The target is the bacterial rod shape-determining protein MreB.

Target sequence: MLQSLLPVYYVQLSPAEVSVLNVKSNVRVRDLPEVALSPGATPSVLAVGRAARQAAAQSGGSWANPFGHPRSLVSDFVLAEAVLKHFVIQAAPAGWKRLMTPSPRMVIHPLGDPEGGYTQVEIRALRELGVATGAAHATVWQGRPLTREELQSGAFPAEGRVLL

Starting binder: MRVYTFKFDGDVAEVRVYVTEKRDGGRMYYELLLIAQRADGSVFSVTYDVDADKDDLETFIDFIVFR

Predicted starting complex, target first:
Amino acid sequence: MLQSLLPVYYVQLSPAEVSVLNVKSNVRVRDLPEVALSPGATPSVLAVGRAARQAAAQSGGSWANPFGHPRSLVSDFVLAEAVLKHFVIQAAPAGWKRLMTPSPRMVIHPLGDPEGGYTQVEIRALRELGVATGAAHATVWQGRPLTREELQSGAFPAEGRVLL
Amino acid sequence: MRVYTFKFDGDVAEVRVYVTEKRDGGRMYYELLLIAQRADGSVFSVTYDVDADKDDLETFIDFIVFR
């Protein structure tokens, strides 16, 4: 199947914000990518988003930002999956016809510019996060923000790179 | 800023939606902050950016709240 026939989600990642744009609907979902966990040996997710720290404090639990580590793009894959899945679910089309709609391709755009570039482990982790959160395909882009036309066509501009 | 509040008897206890009109380079859009509190005390938030010329805003709010 041609990738241009799939729905497209554009995922922008930074320590301060994760956003998911449903390109077809032009609906963008975003928040602070923090997650709160219950206390104990087998923690459960208490909160995702800007309320996570307060929820953790009120329950005696802990909180984390899996995209906020100063030296690693994805510091905890399990937590990163939980956070990103929260936004991907909210970006889904109106109604619960999601089961009849093909899984999207995701374009994942980490917004940093680390010295020496992103490592292969980081790029692989992002592709796996895309698939784990519902993508049929995940492409990792580094460069300027992509337009809706570029996202729909899959014709990425010269002002950046698709990371392999 | 407008605020919509929805109360429930199920797994979700309350959803609040805070609506702000925004302008960015001549583009008008709504910023919707959704905060859901579940019956078990867990709390989830997300912000939606939606086009100002989208279908009726209250219909969209019902859609994201009752999905």
């Amino acid at each position: 199947m041609l990738q241009s026939l799939l729905p497209v989600y554009y995922v922008q990642l930074s320590p301060a914000e994760v956003s998911v744009l449903n390109v077809k609907s032009n609906v963008r979902v975003r928040d602070l990518p923090e997650v709160a966990l219950s206390p104990g040996a087998t923690p459960s997710v208490l909160a995702v988003g800007r309320a996570a720290r307060q929820a953790a404090a009120q329950s005696g639990g802990s909180w984390a930002n899996p995209f906020g580590h100063p030296r690693s793009l994805v510091s905890d894959f399990v937590l990163a999956e939980a956070v990103l899945k929260h936004f991907v679910i909210q970006a889904a089309p109106a109604g619960w016809k999601r089961l009849m709609t093909p899984s999207p391709r995701m374009v994942i755009h980490p917004l940093g510019d680390p010295e020496g570039g992103y490592t292969q482990v980081e790029i692989r982790a992002l592709r796996e996060l895309g698939v784990a959160t519902g993508a049929a395909h995940a492409t990792v882009w580094q460069g300027r923000p992509l337009t809706r036309e570029e996202l729909q066509s899959g014709a990425f501009p010269a002002e950046g790179r698709v990371l392999l | 800023m407008r605020v919509y509040t929805f109360k429930f008897d199920g797994d979700v206890a309350e959803v609040r939606v805070y609506v702000t009109e925004k302008r960015d380079g001549g583009r008008m859009y709504y910023e919707l902050l959704l905060i859901a509190q579940r019956a078990d005390g867990s709390v989830f938030s997300v912000t939606y950016d939606v086009d100002a010329d989208k279908d009726d805003l209250e219909t969209f709010i019902d859609f994201i709240v009752f999905r």

All structures and effects on binding described here are computed by a model rather than measured.

## Trial 1: position 54

Q: The starting binder is the first reference. Its loop residue Lys54 only grazes the target's Ser25. With arginine in place of Lys54, is the predicted binding stronger or weaker?

A: Neither; it is about equivalent, so the reference stays. Arg54 brushes the target's Val27 instead, and the binder's Val43 loses a backbone hydrogen bond to target Val48. Trading one long, positive side chain for another probably matters little at the edge of the interface.

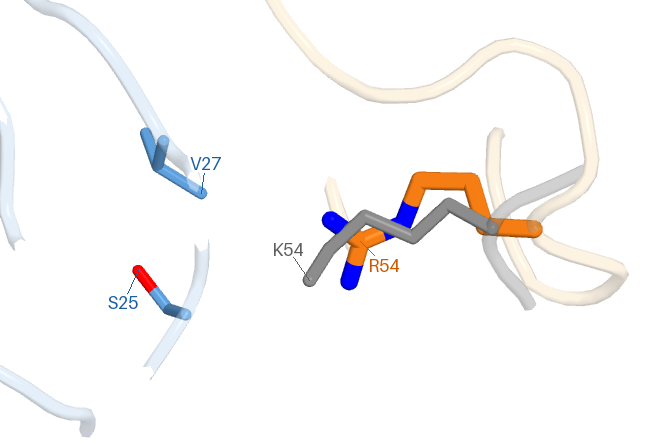
Arginine in place of Lys54 near target Ser25 and Val27, with the old side chain gray, the new one orange and the target's residues blue. Dashes in these pictures mark polar contacts in a single prediction; the text counts only contacts that most of the models share.

## Trial 2: position 44

Q: Phe44, on the binder's fourth strand, rests against the target's Val45, Val48 and His86. True or false: with leucine in place of Phe44, the design is predicted to bind less tightly.

A: True, and Phe44 stays. Leucine reaches only His86, and the binder's Val46 and Tyr48 also lose contacts. The smaller side chain apparently cannot span the patch that the ring covers.

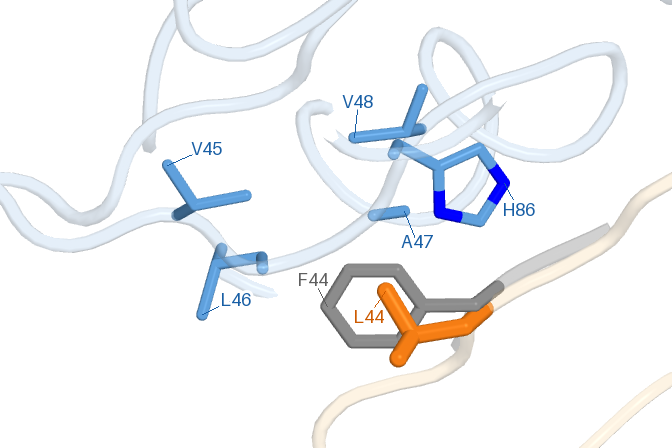
Leucine in place of Phe44, with target Val45, Val48 and His86.

## Trial 3: position 46

Q: Val46, on the same strand, nestles against the target's Val29, Phe87 and Gln90, and its backbone hydrogen-bonds to target Asp31. Does phenylalanine in place of Val46 weaken predicted binding?

A: Yes, severely, and it is dropped. The model finds no reliable way to seat the binder. The space between the target's strand and helix is probably too tight for a bulky ring.

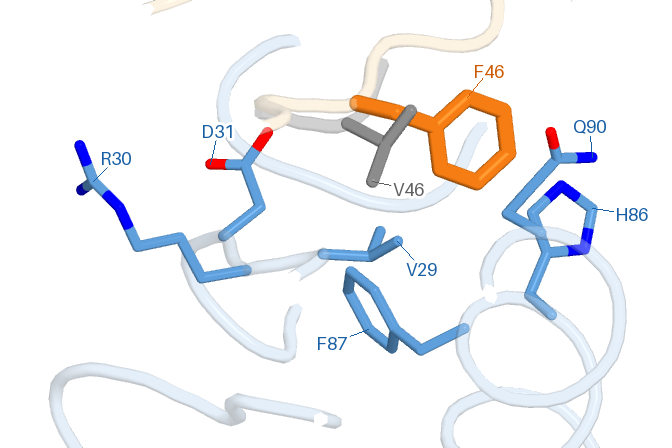
Phenylalanine in place of Val46, with target Val29, Asp31, Phe87 and Gln90.

## Trial 4: position 47

Q: The binder's Thr47 lies against target Arg30, pairs with its backbone and hydrogen-bonds to target Arg50. What is the likely effect of tyrosine in place of Thr47?

A: Likely no real change in predicted binding, so the reference holds. Tyrosine keeps these interactions and also leans on the target's Asp31 and Arg50, while the binder's Val46 loses its backbone bond to Asp31. The position seems roomy, but extra contact brings no clear benefit.

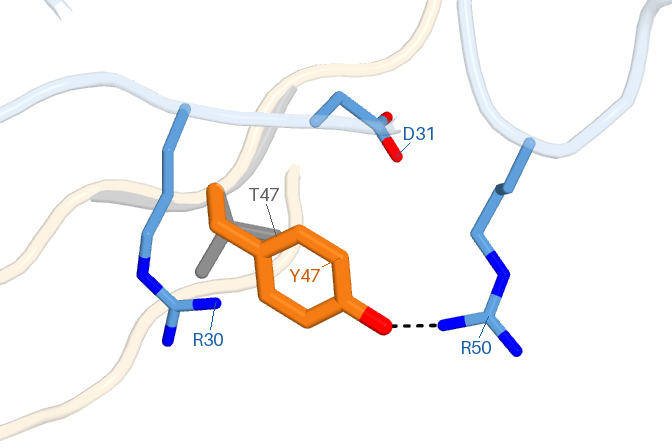
Tyrosine in place of Thr47, with target Arg30, Asp31 and Arg50.

## Trial 5: position 67

Q: The binder's last residue, Arg67, lies along target Gln90 and hydrogen-bonds to the backbone of target Ile89, Gln90 and Ala92. Is the variant with tyrosine in place of Arg67 modelled as a stronger binder or a weaker one?

A: A much weaker one, with no trustworthy placement, so Arg67 remains. The end of a helix exposes backbone carbonyls that welcome a positive hydrogen-bond donor. Neutral, rigid tyrosine probably cannot cap the target's helix as arginine does.

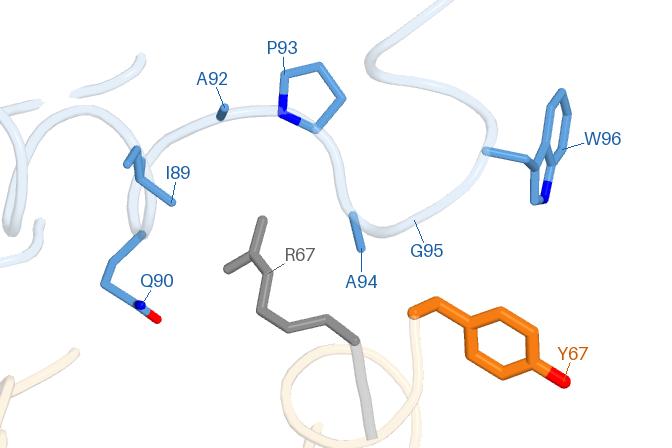
Tyrosine in place of Arg67, with the target stretch from Ile89 to Trp96.

## Trial 6: position 42

Q: Ser42, early in the binder's fourth strand, touches the target's Leu46. True or false: isoleucine in place of Ser42 loosens predicted binding.

A: True, and it is set aside. Isoleucine still meets Leu46, but the binder's Val43 loses its backbone bonds to target Leu46 and Val48, and its Phe44 leaves target Val45. The added bulk may pry the paired backbones apart.

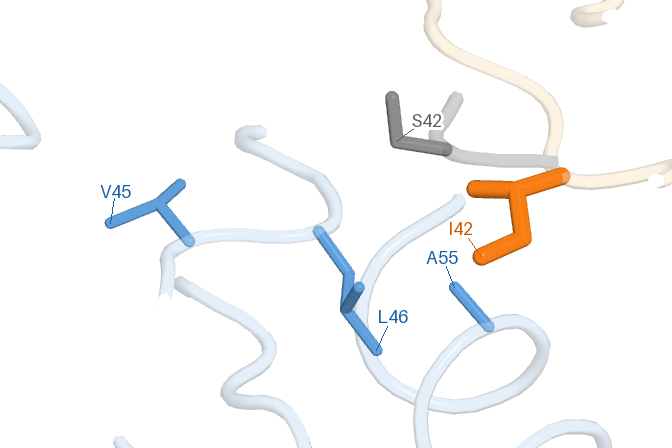
Isoleucine in place of Ser42, with target Val45, Leu46 and Ala55.

## Trial 7: position 43

Q: The binder's Val43 forms backbone hydrogen bonds with the target's Leu46 and Val48. Does proline in place of Val43 weaken binding in the model?

A: Yes, it does, so Val43 is retained. Proline sits against the target's Ala51 and Gln54 instead, and the backbone bonds vanish. The binder's Phe44 and Ser45 also lose their hold on target Val48. Proline has no backbone NH to donate, which probably unzips this stretch.

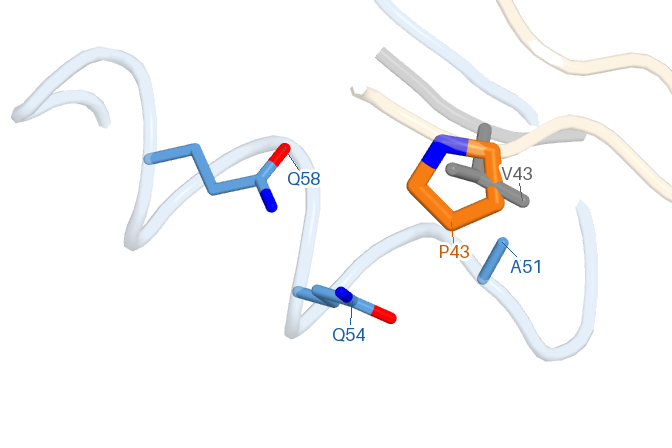
Proline in place of Val43, with target Ala51, Gln54 and Gln58 and the old binder laid onto the new pose.

## Trial 8: position 46

Q: The binder's Val46 sits among target Val29, Phe87 and Gln90. What is the likely effect of arginine in place of Val46?

A: Likely a large loss in predicted binding, and the reference is unchanged. No dependable complex emerges. Like phenylalanine, arginine is probably too big, and it also brings a charge into a largely nonpolar pocket.

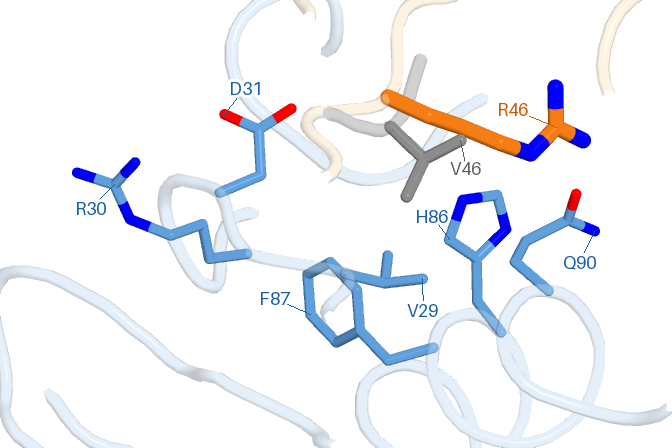
Arginine in place of Val46, with target Val29, Asp31, Phe87 and Gln90.

## Trial 9: position 63

Q: Phe63, in the binder's helix, presses against the target's loop residues Pro93 and Ala94. Which better describes the variant with leucine in place of Phe63: stronger or weaker in the model?

A: Stronger, and it becomes the reference. Leu63 only skims Ala94, but the binder's Arg67 now rests against that residue. The smaller side chain may let the target's loop settle closer to the arginine.

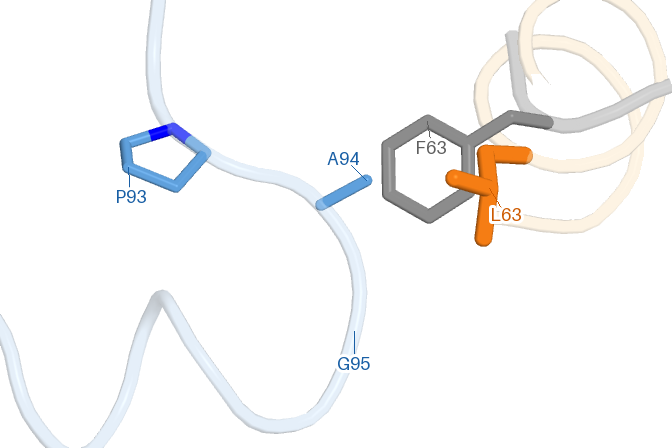
Leucine in place of Phe63, with target Pro93, Ala94 and Gly95.

## Trial 10: position 49

Q: In the new reference, Asp49 on the fourth strand pairs with the backbone of target Arg28 and forms salt bridges to target Arg28 and Arg30. True or false: glutamate in place of Asp49 is expected to bind less tightly.

A: True, by a wide margin, so Asp49 stays. The model cannot place this variant with confidence. Since the charge is preserved, reach probably matters: a longer side chain may carry the carboxylate out of position between the arginines.

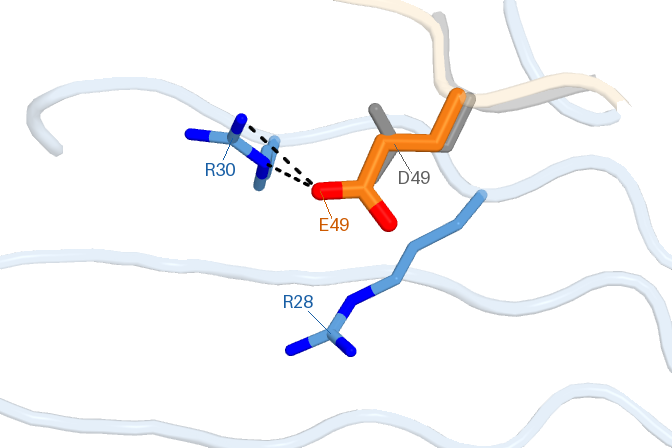
Glutamate in place of Asp49, with target Arg28 and Arg30.

## Trial 11: position 49

Q: The binder's Asp49 bridges the target's Arg28 and Arg30. Does leucine in place of Asp49 weaken predicted binding?

A: Yes, greatly; the docking becomes uncertain and the replacement is discarded. Leucine is close to aspartate in shape but cannot form salt bridges. Together with the glutamate result, this suggests that the site needs both negative charge and short reach.

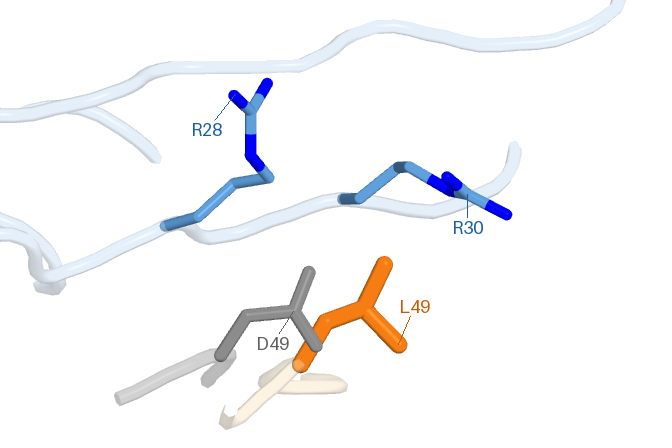
Leucine in place of Asp49, with target Arg28 and Arg30.

## Trial 12: position 67

Q: The reference's Arg67 hydrogen-bonds to the backbone of target Gln90 and Ala92 and lies against target Gln90 and Ala94. What is the likely effect of lysine in place of Arg67?

A: Likely a loss in predicted binding, milder than with tyrosine, and arginine is kept. Lysine bonds to the backbone of Ile89, Gln90 and Ala92 and touches Ala94, as the binder's Leu63 now does, but it no longer lies along Gln90. The contacts do not fully explain the loss, though arginine's broad, flat tip may fit the helix end better.

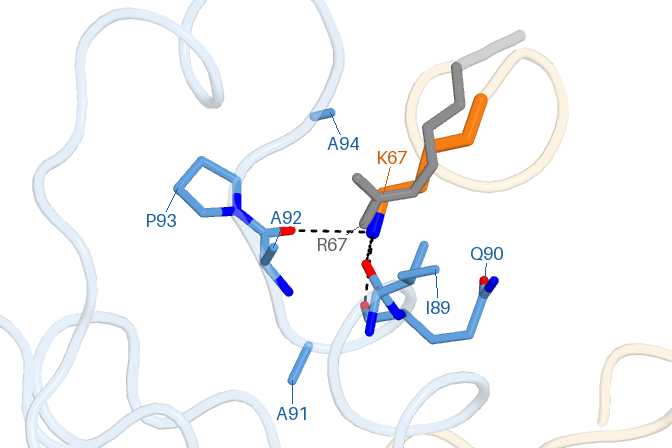
Lysine in place of Arg67, with the target stretch from Ile89 to Ala94.

## Trial 13: position 46

Q: The reference's Val46 still contacts target Val29, Phe87 and Gln90. With lysine in place of Val46, is the computed binding stronger or weaker?

A: Far weaker, with no credible bound arrangement, so valine remains. Lysine is slimmer than arginine but still long and charged. Every larger residue tried here fares badly, which points to a snug pocket.

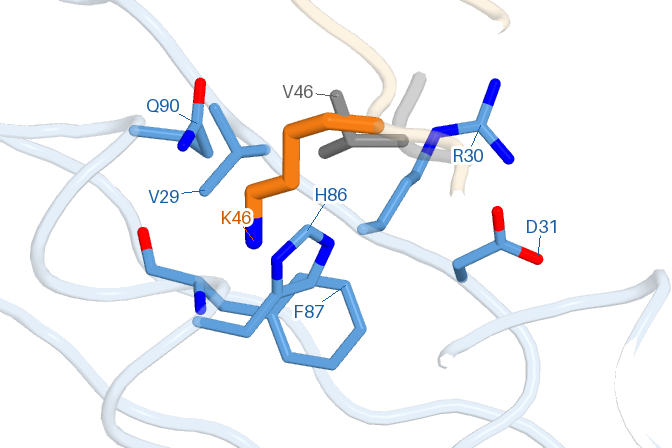
Lysine in place of Val46, laid onto the earlier design's pose, with target Val29, Phe87 and Gln90.

## Trial 14: position 54

Q: The reference's Lys54 lightly touches the target's Ser25 and Val27. True or false: serine in place of Lys54 lowers the predicted affinity.

A: True, and Lys54 stays. Serine makes no lasting contact with the target. Because arginine is tolerated, length or positive charge may help here, although such faint contacts explain little.

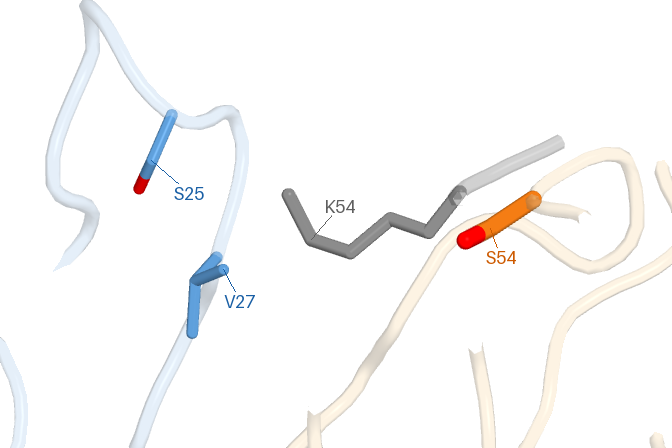
Serine in place of Lys54, with target Ser25 and Val27.

## Trial 15: position 31

Q: Glu31, on the binder's third strand, forms a salt bridge with target Arg30. Does methionine in place of Glu31 weaken modelled binding?

A: Yes, sharply, and it is not carried forward. The model settles on no convincing complex. Methionine offers similar length without the charge, so the salt bridge is probably an important anchor.

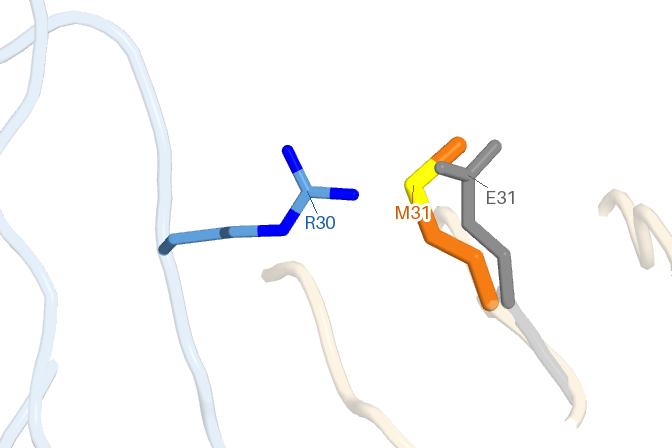
Methionine in place of Glu31, laid onto the earlier design's pose, with target Arg30.

## Trial 16: position 47

Q: The binder's Thr47 has backbone and side-chain contact with target Arg30 and a hydrogen bond to target Arg50. What is the likely effect of isoleucine in place of Thr47?

A: Likely a gain in predicted binding, and this variant is the new reference. Ile47 keeps the Arg30 contacts but gives up the bond to Arg50. The binder's Tyr48 gains a hydrogen bond to the backbone of target Gln90, while its Val46 and Asp51 each lose some contact. Branched, nonpolar isoleucine suits a strand and may fit the hydrocarbon stem of Arg30 better than threonine or tyrosine does.

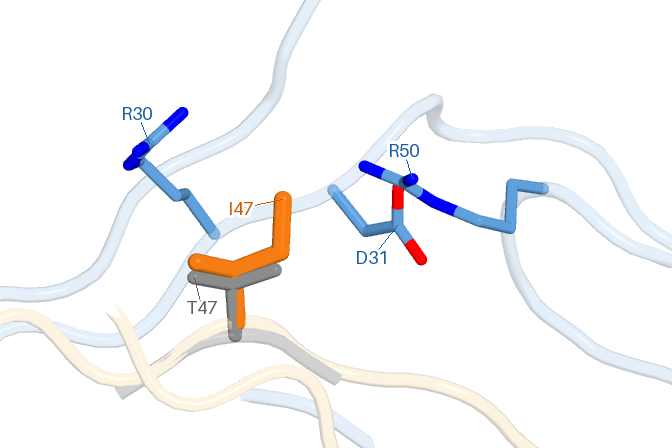
Isoleucine in place of Thr47, with target Arg30, Asp31 and Arg50.

## Trial 17: position 45

Q: The binder's Ser45 pairs with the backbone of target Val48 and hydrogen-bonds to target Asp31, His86 and the backbone of Arg50. Is the variant with threonine in place of Ser45 predicted to be a stronger binder or a weaker one?

A: A stronger one, and it takes over as the reference. Threonine preserves all these bonds and also nestles against Arg50. Its extra methyl group probably fills a small gap and favors the strand shape without sacrificing the hydroxyl.

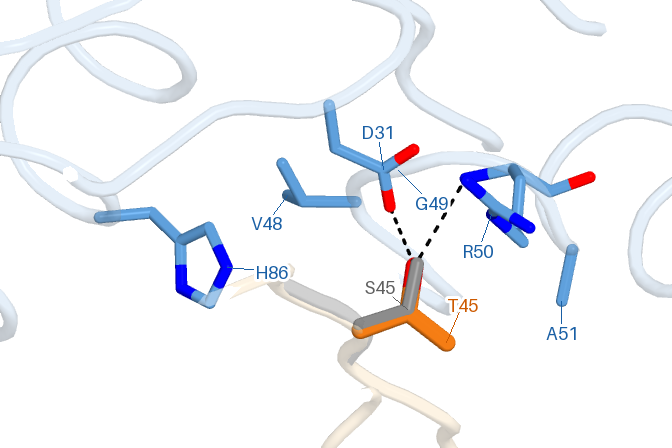
Threonine in place of Ser45, with target Asp31, Val48, Arg50 and His86.

## Trial 18: position 51

Q: Asp51, late in the binder's fourth strand, hydrogen-bonds to the target's Asn26. True or false: with alanine in place of Asp51, the design is expected to bind less tightly.

A: True, far less tightly, so Asp51 is kept. The binder's placement becomes unreliable. Alanine's side chain cannot hydrogen-bond, which may free this end of the strand, though that alone hardly accounts for so large a loss.

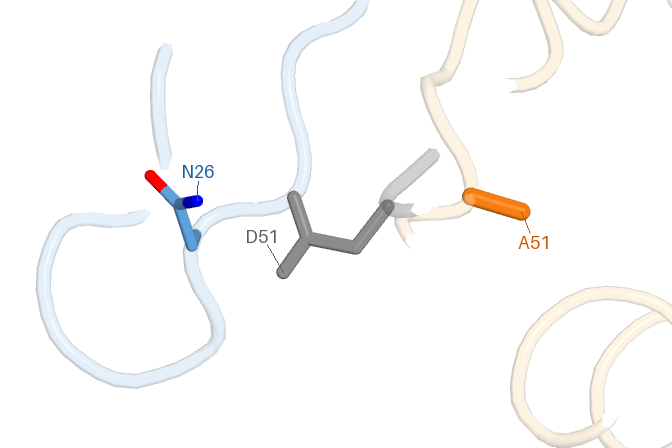
Alanine in place of Asp51, laid onto the earlier design's pose, with target Asn26.

## The overall best

The best design has leucine in place of Phe63, isoleucine in place of Thr47 and threonine in place of Ser45. It is predicted to bind far better than the starting binder, with a confidently modelled interface.

Final sequence: MRVYTFKFDGDVAEVRVYVTEKRDGGRMYYELLLIAQRADGSVFTVIYDVDADKDDLETFIDLIVFR

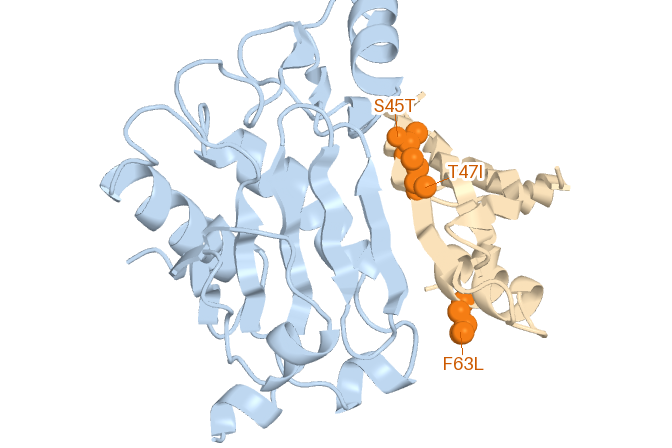
The whole final complex, with the target pale blue, the binder pale orange and the side chains that differ from the start as orange spheres.

## What this target wants

The predictions favor a binder whose fourth strand pairs with the target's backbone, at Leu46 and Val48 near one end and at Arg28 and Arg30 farther along. On that strand they favor small serine at 42, a residue with a backbone NH at 43, an aromatic ring at 44, threonine at 45, compact valine at 46 and isoleucine at 47. The binder's Tyr48 and Phe60 also cover target Val27, but neither is tested.

Around this core, the model prefers Glu31 and Asp49 on the binder facing the target's arginines, and Asp51 beside target Asn26. It favors arginine at 67 to cap the target's helix, leucine over phenylalanine at 63, and a long, positive side chain at 54.

The predictions argue against proline in the paired strand, added bulk at 42, large or charged residues at 46 and a smaller side chain at 44. They also disfavor removing the acids at 31, 49 or 51, and even the seemingly conservative replacements of glutamate at 49 and lysine at 67.